Editing a minibinder against a Mur ligase C-terminal domain

The surface this binder covers is made mostly of loops. One stretch presents lysines and a glycine, while another mixes phenylalanines with aspartates and a serine. The target is a Mur ligase C-terminal domain-containing protein from a Nitrospinaceae bacterium, and the binder is a helical protein of 75 residues.

Target sequence: MDHRIELVRTVHGVDFVNDSKGTNLGALHKSLENFSRPIILIAGGKDKGGDFQTLKIPFKKKVKHLVLIGETKDKFREVLNGSLSYEDAENMEDAVKRAMKKSRSGDIVLLSPGCSSFDMFLDFNDRGNQFKKIVSRL

Starting binder: QRWISEERQRERLLAKLARYPELAREYREVDALLRASQADPDGSPDARQRRKAARARLLRKRGKIEDRVEELDAQ

Computed backbone of the complex, before any changes:
């Protein structure tokens, strides 16, 4: 219930998971390890000085599609090097809609931002609560 | 709006830090150094790498202050 690998809802066989407390790249990396199913990842926010290249291999192994928000979009894209499906989103509602559209039964839609929330949200609780509210209305 | 301007982000963080003057001072210092680090870089490869590493350290320091703000709000 505390924005740490929190199952929010299952919609048409797709599990929506809130990991808004994943505020750094190491936490994002660990969150991907929790699932063996294809992941549609919502990531991004305010940069905290980590090395984005550490995500290159985990993203290639685990992430089916990437939905990017926040100030760090370009830094996540550099990790992709043209090899991963991705798209930008304007806000959390847009991100959830895009992720849902790319999902199929059996997939995970994971919010694990890997970044600070202060560029778009009051804090990570606000970010997680907005994700949950949007998902609840799907 | 989707984005909160950097000025507004600073105002919000400083408001939350109002009761913690030492942490507020540290935040102002780090923020000022980060803004200054955006000036045109020296063209030397070694100088560019040193600036990148220095900026990364400043971003991590700011991130730790941000974490402290979120811990304080959780209380």
């Amino acid at each position: 219930m505390d924005h740490r690998i929190e199952l929010v809802r299952t919609v048409h066989g797709v599990d929506f998971v809130n990991d808004s407390k994943g505020t750094n790249l190491g936490a994002l990396h660990k969150s991907l390890e929790n699932f063996s199913r294809p992941i549609i990842l919502i990531a991004g926010g305010k940069d905290k000085g980590g090395d984005f290249q550490t995500l290159k291999i985990p993203f290639k192994k685990k992430v089916k599609h990437l939905v990017l928000i926040g100030e760090t979009k370009d830094k996540f894209r550099e990790v992709l090097n043209g090899s991963l499906s991705y798209e930008d989103a304007e806000n959390m509602e847009d991100a959830v809609k895009r992720a849902m559209k790319k999902s199929r039964s059996g997939d995970i839609v994971l919010l694990s931002p890997g970044c600070s929330s202060f560029d778009m949200f009051l804090d990570f609780n606000d970010r997680g609560n907005q994700f949950k509210k949007i998902v609840s209305r799907l | 709006q989707r984005w909160i301007s950097e000025e507004r982000q600073r105002e919000r963080l400083l408001a939350k830090l109002a009761r913690y003057p030492e942490l507020a001072r540290e935040y102002r210092e780090v923020d000022a150094l980060l803004r200054a680090s955006q000036a045109d870089p020296d063209g030397s490869p070694d100088a560019r790498q040193r600036r990148k590493a220095a900026r990364a350290r400043l971003l991590r320091k700011r991130g730790k202050i941000e974490d402290r703000v979120e811990e304080l709000d959780a209380q």

All structures and binding effects here are computed, not measured. Each design edits the working design, meaning the best so far, and is compared with it.

1. If you make Leu13→Met and Val69→Trp, predicted binding goes up. Leu13, in the binder's first helix, only grazes target Phe118, and Val69, in the third, has no steady contact. Both replacements pack against that ring, so fuller burial of it is a plausible explanation, though the credit can't be divided. Both edits enter the working design.

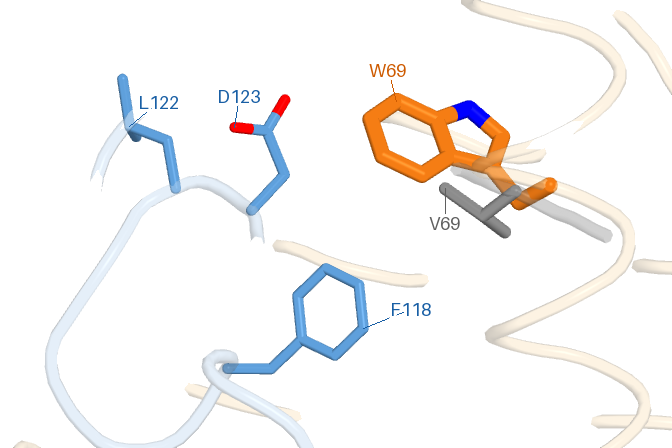
Val69→Trp near target Phe118, Leu122 and Asp123, with the old side chain gray, the new one orange and target residues blue. These views use one predicted model apiece and draw its polar contacts as dashes; the description keeps to bonds found in a majority of the models.

2. With Glu66→Tyr and Glu70→Lys, binding is expected to decrease sharply. In the third helix, Glu66 forms a salt bridge with target Lys46, hydrogen-bonds to Ser116 and packs on Phe118. Binder Glu70 lies against target Phe118, Asp123 and Phe124, hydrogen-bonding to the Phe124 backbone. The variant can't be placed reliably, perhaps because those polar contacts depend on the original side chains.

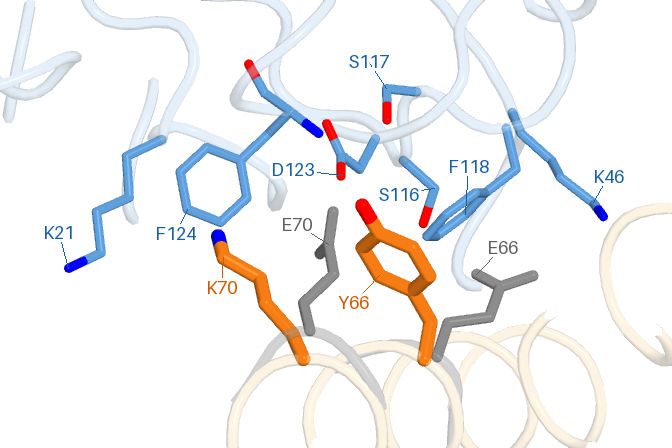
Glu66→Tyr and Glu70→Lys overlaid on the earlier pose, near target Lys46, Ser116, Phe118 and Phe124.

3. The Gln9→Asn, Arg60→Thr variant's predicted affinity sinks far below the working design's. Gln9, in the first helix, hydrogen-bonds to target Lys46 and Glu71, while Arg60, in the third, reaches the backbone of target Gly49. The shorter replacements may not span those gaps, but no dependable pose emerges to check.

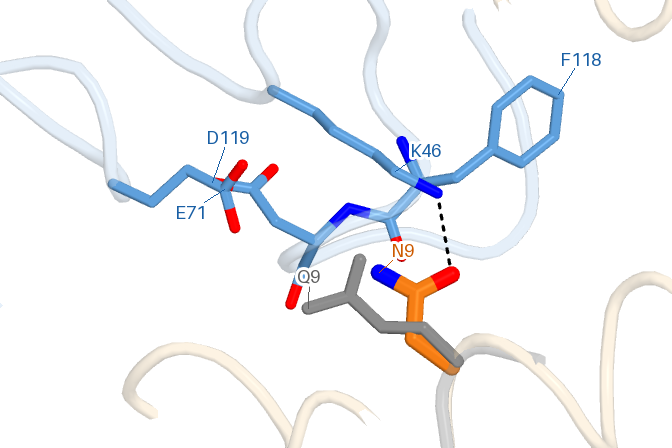
Gln9→Asn near target Lys46, Glu71, Phe118 and Asp119.

4. Given Lys16→Phe, the model expects greatly diminished binding. This first-helix lysine rests on target Phe118 and hydrogen-bonds to the backbone of Leu122. A ring beside a ring sounds attractive, but phenylalanine is bulkier and can't donate that bond, which may be why the binder's placement becomes uncertain.

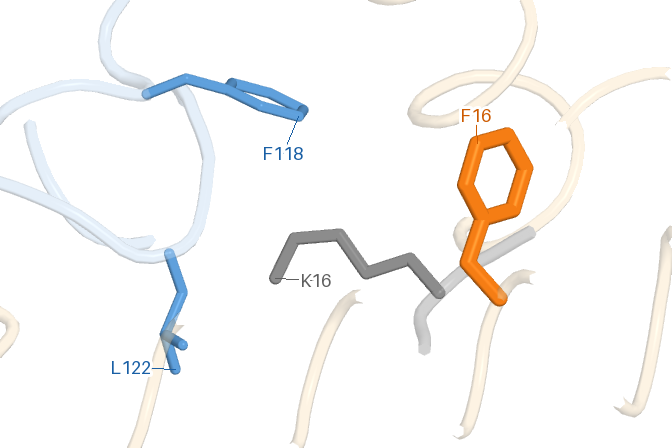
Lys16→Phe beside target Phe118 and Leu122.

5. For Arg60→His with Glu70→Arg, the model expects binding to fall steeply. The original residues hydrogen-bond to the target backbone at Gly49 and Phe124, respectively. Histidine has less reach than arginine, and position 70 turns from acceptor to donor. Either could explain the lack of a credible docking.

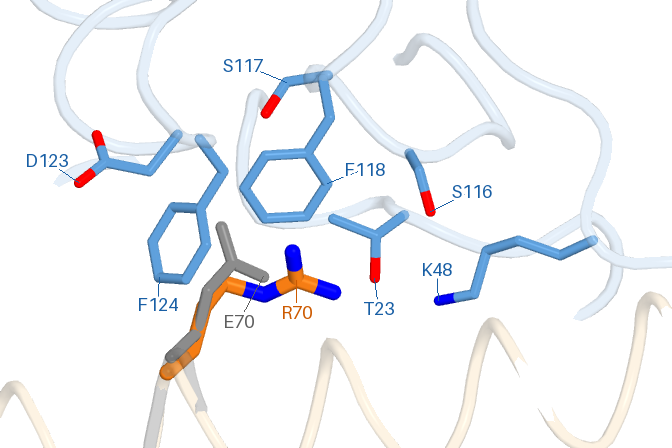
Glu70→Arg overlaid on the earlier pose, near target Phe118, Asp123 and Phe124.

6. Introduced together, Arg60→Phe and Glu70→Lys severely impair modelled binding. The same backbone bonds are at stake, and again no trustworthy complex forms. Phenylalanine has no polar tip for target Gly49, and a positive charge at binder position 70 has no apparent benefit despite nearby target Asp123.

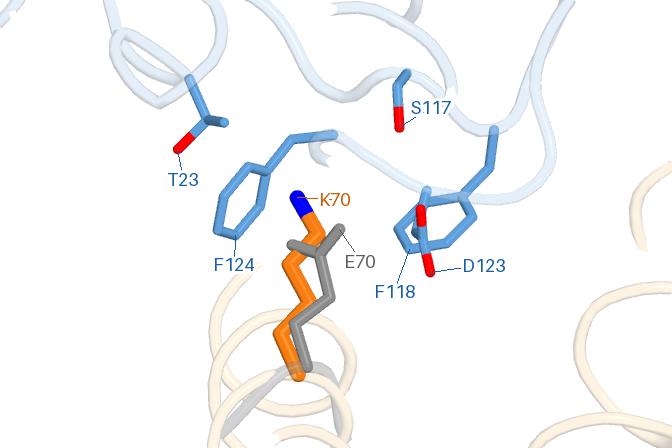
Glu70→Lys overlaid on the earlier pose, near target Phe118, Asp123 and Phe124.

7. If you make Arg2→Asn, predicted binding goes up. In the binder's N-terminal loop, arginine only brushes target Glu90, whereas asparagine packs against it. A compact polar group seems to fit this edge better than a long, oppositely charged one. The edit is kept.

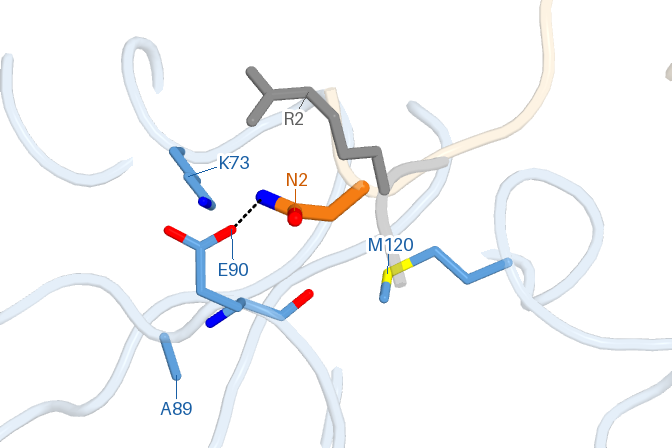
Arg2→Asn near target Lys73, Ala89 and Glu90.

8. With Gly63→Gln and Asp67→Glu, binding is expected to decrease greatly. Both third-helix positions face target Lys48, which Gly63 skims and Asp67 holds in a salt bridge. The charge is preserved, so crowding or altered reach may be responsible, though the pose is too uncertain to say.

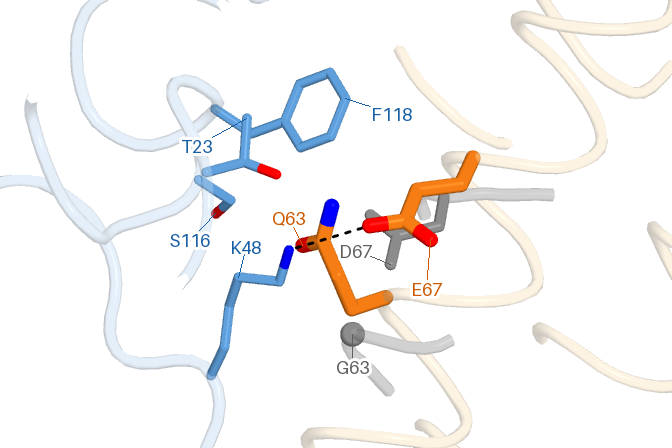
Gly63→Gln and Asp67→Glu near target Thr23, Lys48 and Phe118.

9. The Glu66→Arg, Asp67→Glu variant's computed affinity drops far below the working design's. Arginine puts a positive charge where target Lys46 had an acidic partner, and the partner of target Lys48 is lengthened too. Repulsion could contribute to the absence of a settled pose.

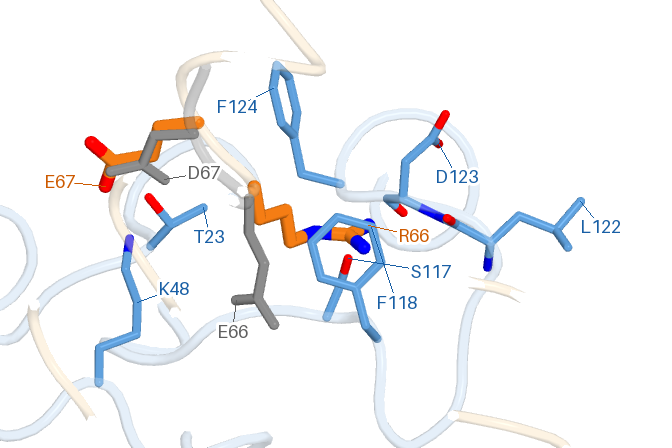
Glu66→Arg and Asp67→Glu overlaid on the earlier pose, near target Lys48, Phe118 and Asp123.

10. Given Leu59→Gln and Glu66→Asp, the model expects much weaker binding. Leu59, in the third helix, covers target Asp47, Lys48 and Gly49, while glutamine keeps only Asp47. Asp66 still touches target Phe118 but loses the bonds to Lys46 and Ser116, suggesting that charge without reach isn't enough. Binder Lys16 and Trp69 also come off target Phe118.

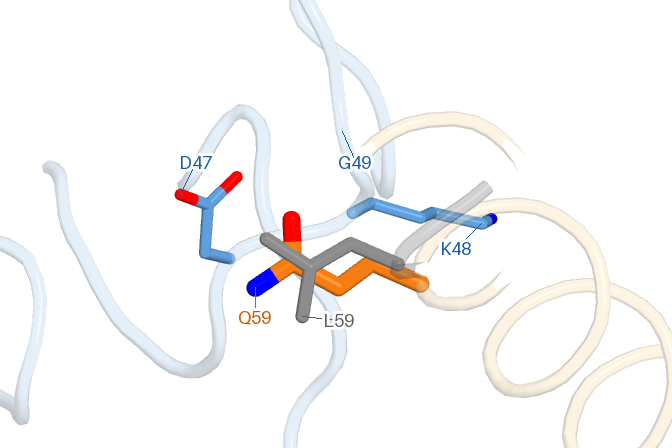
Leu59→Gln beside target Asp47, Lys48 and Gly49.

11. For Ile4→Asn, the model expects binding to fall. This N-terminal loop residue makes a backbone-to-backbone hydrogen bond with target Asp119 both before and after, so the contacts don't explain the loss. A hydrophobic side chain may help position the loop.

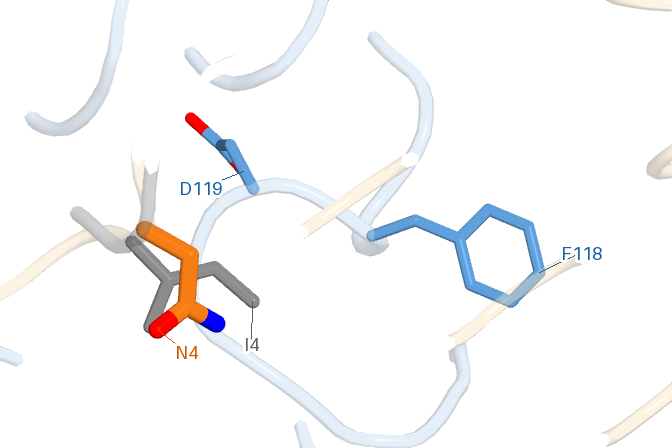
Ile4→Asn near target Phe118 and Asp119.

12. Introduced together, Tyr27→Phe and Glu66→Arg badly impair predicted binding. Tyr27, in the second helix, is only in marginal contact with target Lys46, whereas Glu66 is its salt-bridge partner. With no reliable pose, the charge reversal is the likelier suspect, although it isn't isolated.

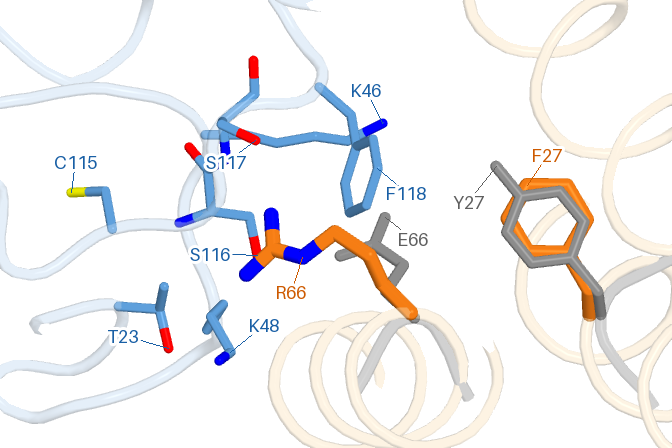
Tyr27→Phe and Glu66→Arg overlaid on the earlier pose, near target Lys46, Ser116 and Phe118.

13. If you make Gln9→Ala and Glu66→Asp, predicted binding goes far down. Both original residues bond to target Lys46 and pack on Phe118. Shortening them together probably leaves that central patch poorly held, and the model finds no convincing placement.

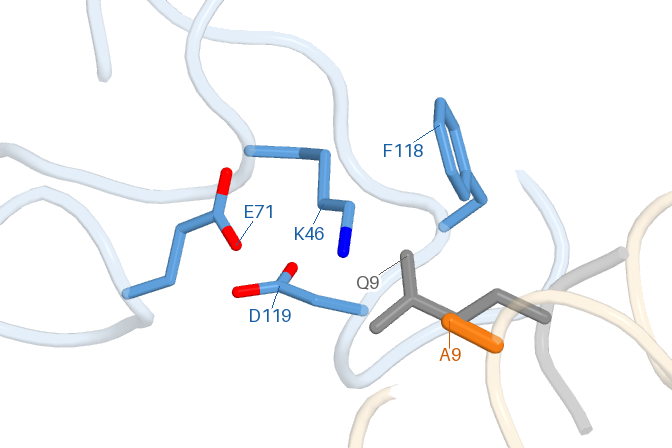
Gln9→Ala near target Lys46, Glu71, Phe118 and Asp119.

14. With Glu66→Leu alone, binding is expected to decrease sharply. Leucine could in principle pack on target Phe118, but it offers nothing to Lys46 or Ser116, and the pose becomes unreliable. Together with the tyrosine, arginine and aspartate variants, this suggests the position needs both glutamate's carboxylate and its length.

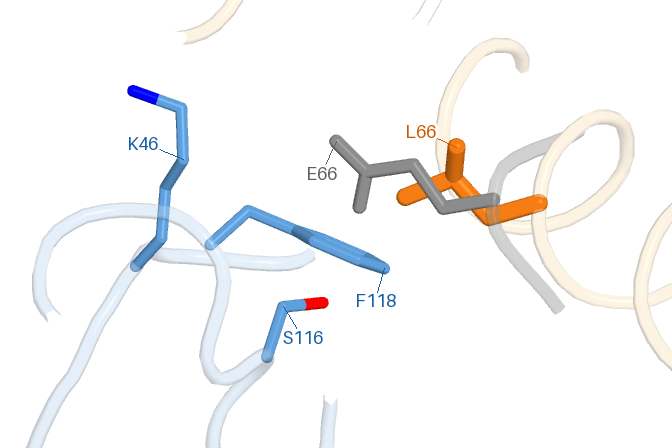
Glu66→Leu near target Lys46, Ser116 and Phe118.

15. The Ala56→Val, Asp67→Glu variant's predicted affinity lands far below the working design's. Val56, in the third helix, packs on target Gly49, which alanine only grazes. Glu67, however, gives up the salt bridge and merely brushes target Lys48 and Asn24, while binder Glu70 loses its bond to the target Phe124 backbone. The added packing apparently can't compensate.

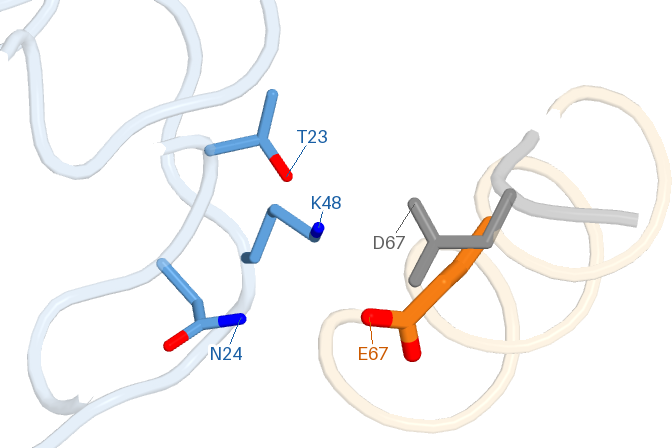
Asp67→Glu near target Thr23, Asn24 and Lys48.

16. Given Ile4→Leu and Glu70→Gln, the model expects improved binding. Leu4 keeps the backbone bond to target Asp119. Gln70 trades the bond to the target Phe124 backbone for one to Asp123, and packs on both residues. A neutral amide plausibly suits that acidic neighbor better than a carboxylate does, though Leu4 may contribute too. Both edits carry forward.

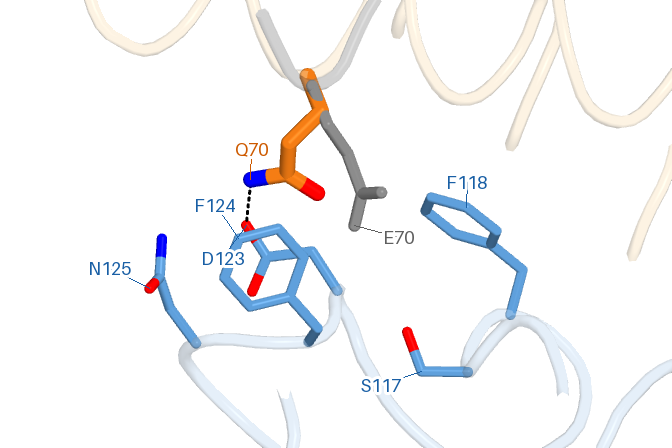
Glu70→Gln near target Phe118, Asp123 and Phe124.

17. For Ala53→Leu with Leu59→Arg, the model expects binding to hold about level. Binder position 53, in the third helix, makes no lasting contact either way. Arg59 gains a salt bridge to target Asp47 but leaves Gly49 and approaches the like-charged Lys75, so the effects may cancel. Neither edit is kept.

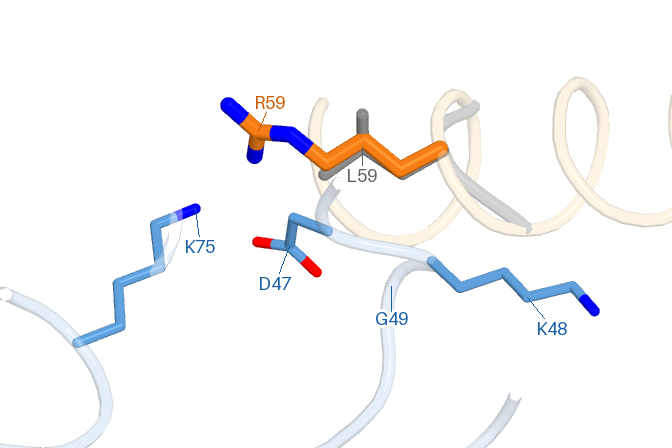
Leu59→Arg near target Asp47, Gly49 and Lys75.

18. Introduced together, Arg25→Glu and Glu29→Ala improve predicted binding. These second-helix positions have no steady target contact before or after, so the interface offers no explanation. An effect on the binder's own fold or charge is possible. Both join the working design.

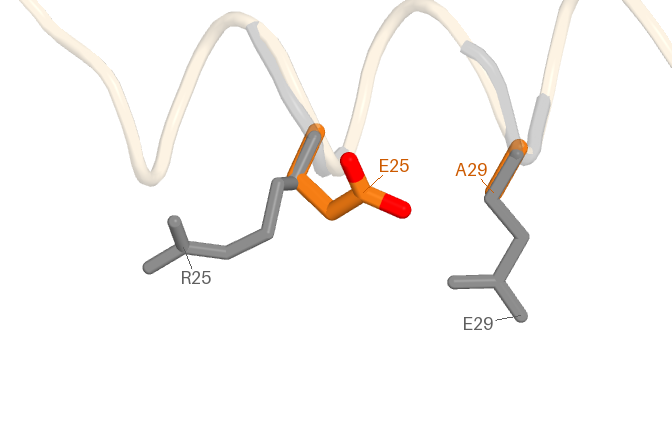
Arg25→Glu and Glu29→Ala, with no target residue close enough to draw.

19. If you make Gly43→Asn, predicted binding stays roughly put. Neither residue engages the target from this binder loop. Elsewhere, binder Ala56 stops packing on target Gly49, at little apparent cost. The edit is left out.

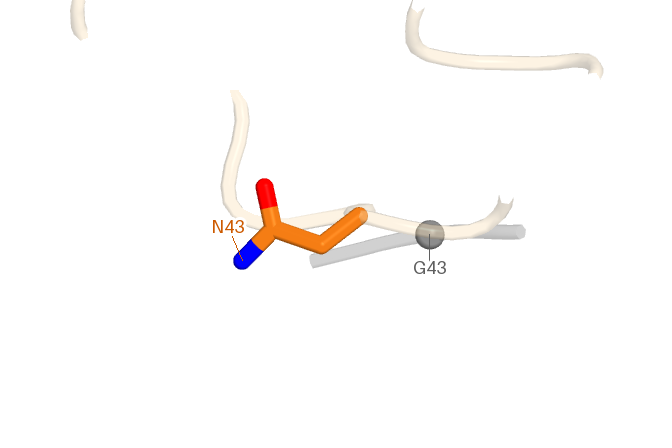
Gly43→Asn, with no target residue close enough to draw.

The best overall is design 18, which carries Arg2→Asn, Ile4→Leu, Leu13→Met, Arg25→Glu, Glu29→Ala, Val69→Trp and Glu70→Gln. It is predicted to bind far better than the starting binder, with a confidently modelled interface.

Final binder: QNWLSEERQRERMLAKLARYPELAEEYRAVDALLRASQADPDGSPDARQRRKAARARLLRKRGKIEDRWQELDAQ

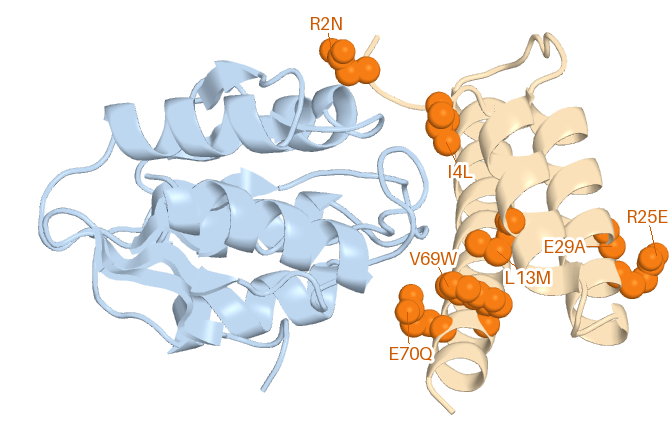
The final complex, with the target pale blue, the binder pale orange and side chains that differ from the start as orange spheres.

So what does this target want? The predictions favor surrounding its Phe118 with binder Met13 and Trp69, alongside Gln9, Lys16 and Glu66, whose long side chains combine packing with hydrogen bonds. Glu66, bonded to target Ser116, and Lys16, bonded to the target Leu122 backbone, have the clearest support because each is edited alone. The salt bridge from Glu66 to target Lys46 is absent from the final model, so it may not be the whole reason glutamate is preferred.

Around that center, the predictions favor binder Gln9 for target Lys46 and Glu71, a short Asp67 for target Lys48, Arg60 for the target Gly49 backbone and a neutral Gln70 for target Asp123, although these preferences rest on paired edits. At the binder's N-terminus, they favor a compact Asn2 against target Glu90 and a hydrophobic residue at position 4.

They disfavor replacing binder Lys16 or Glu66 with hydrophobic residues, putting positive charges at binder positions 66 or 70, and swapping aspartate and glutamate at 66 or 67. On this surface, a side chain's reach appears to matter as well as its charge.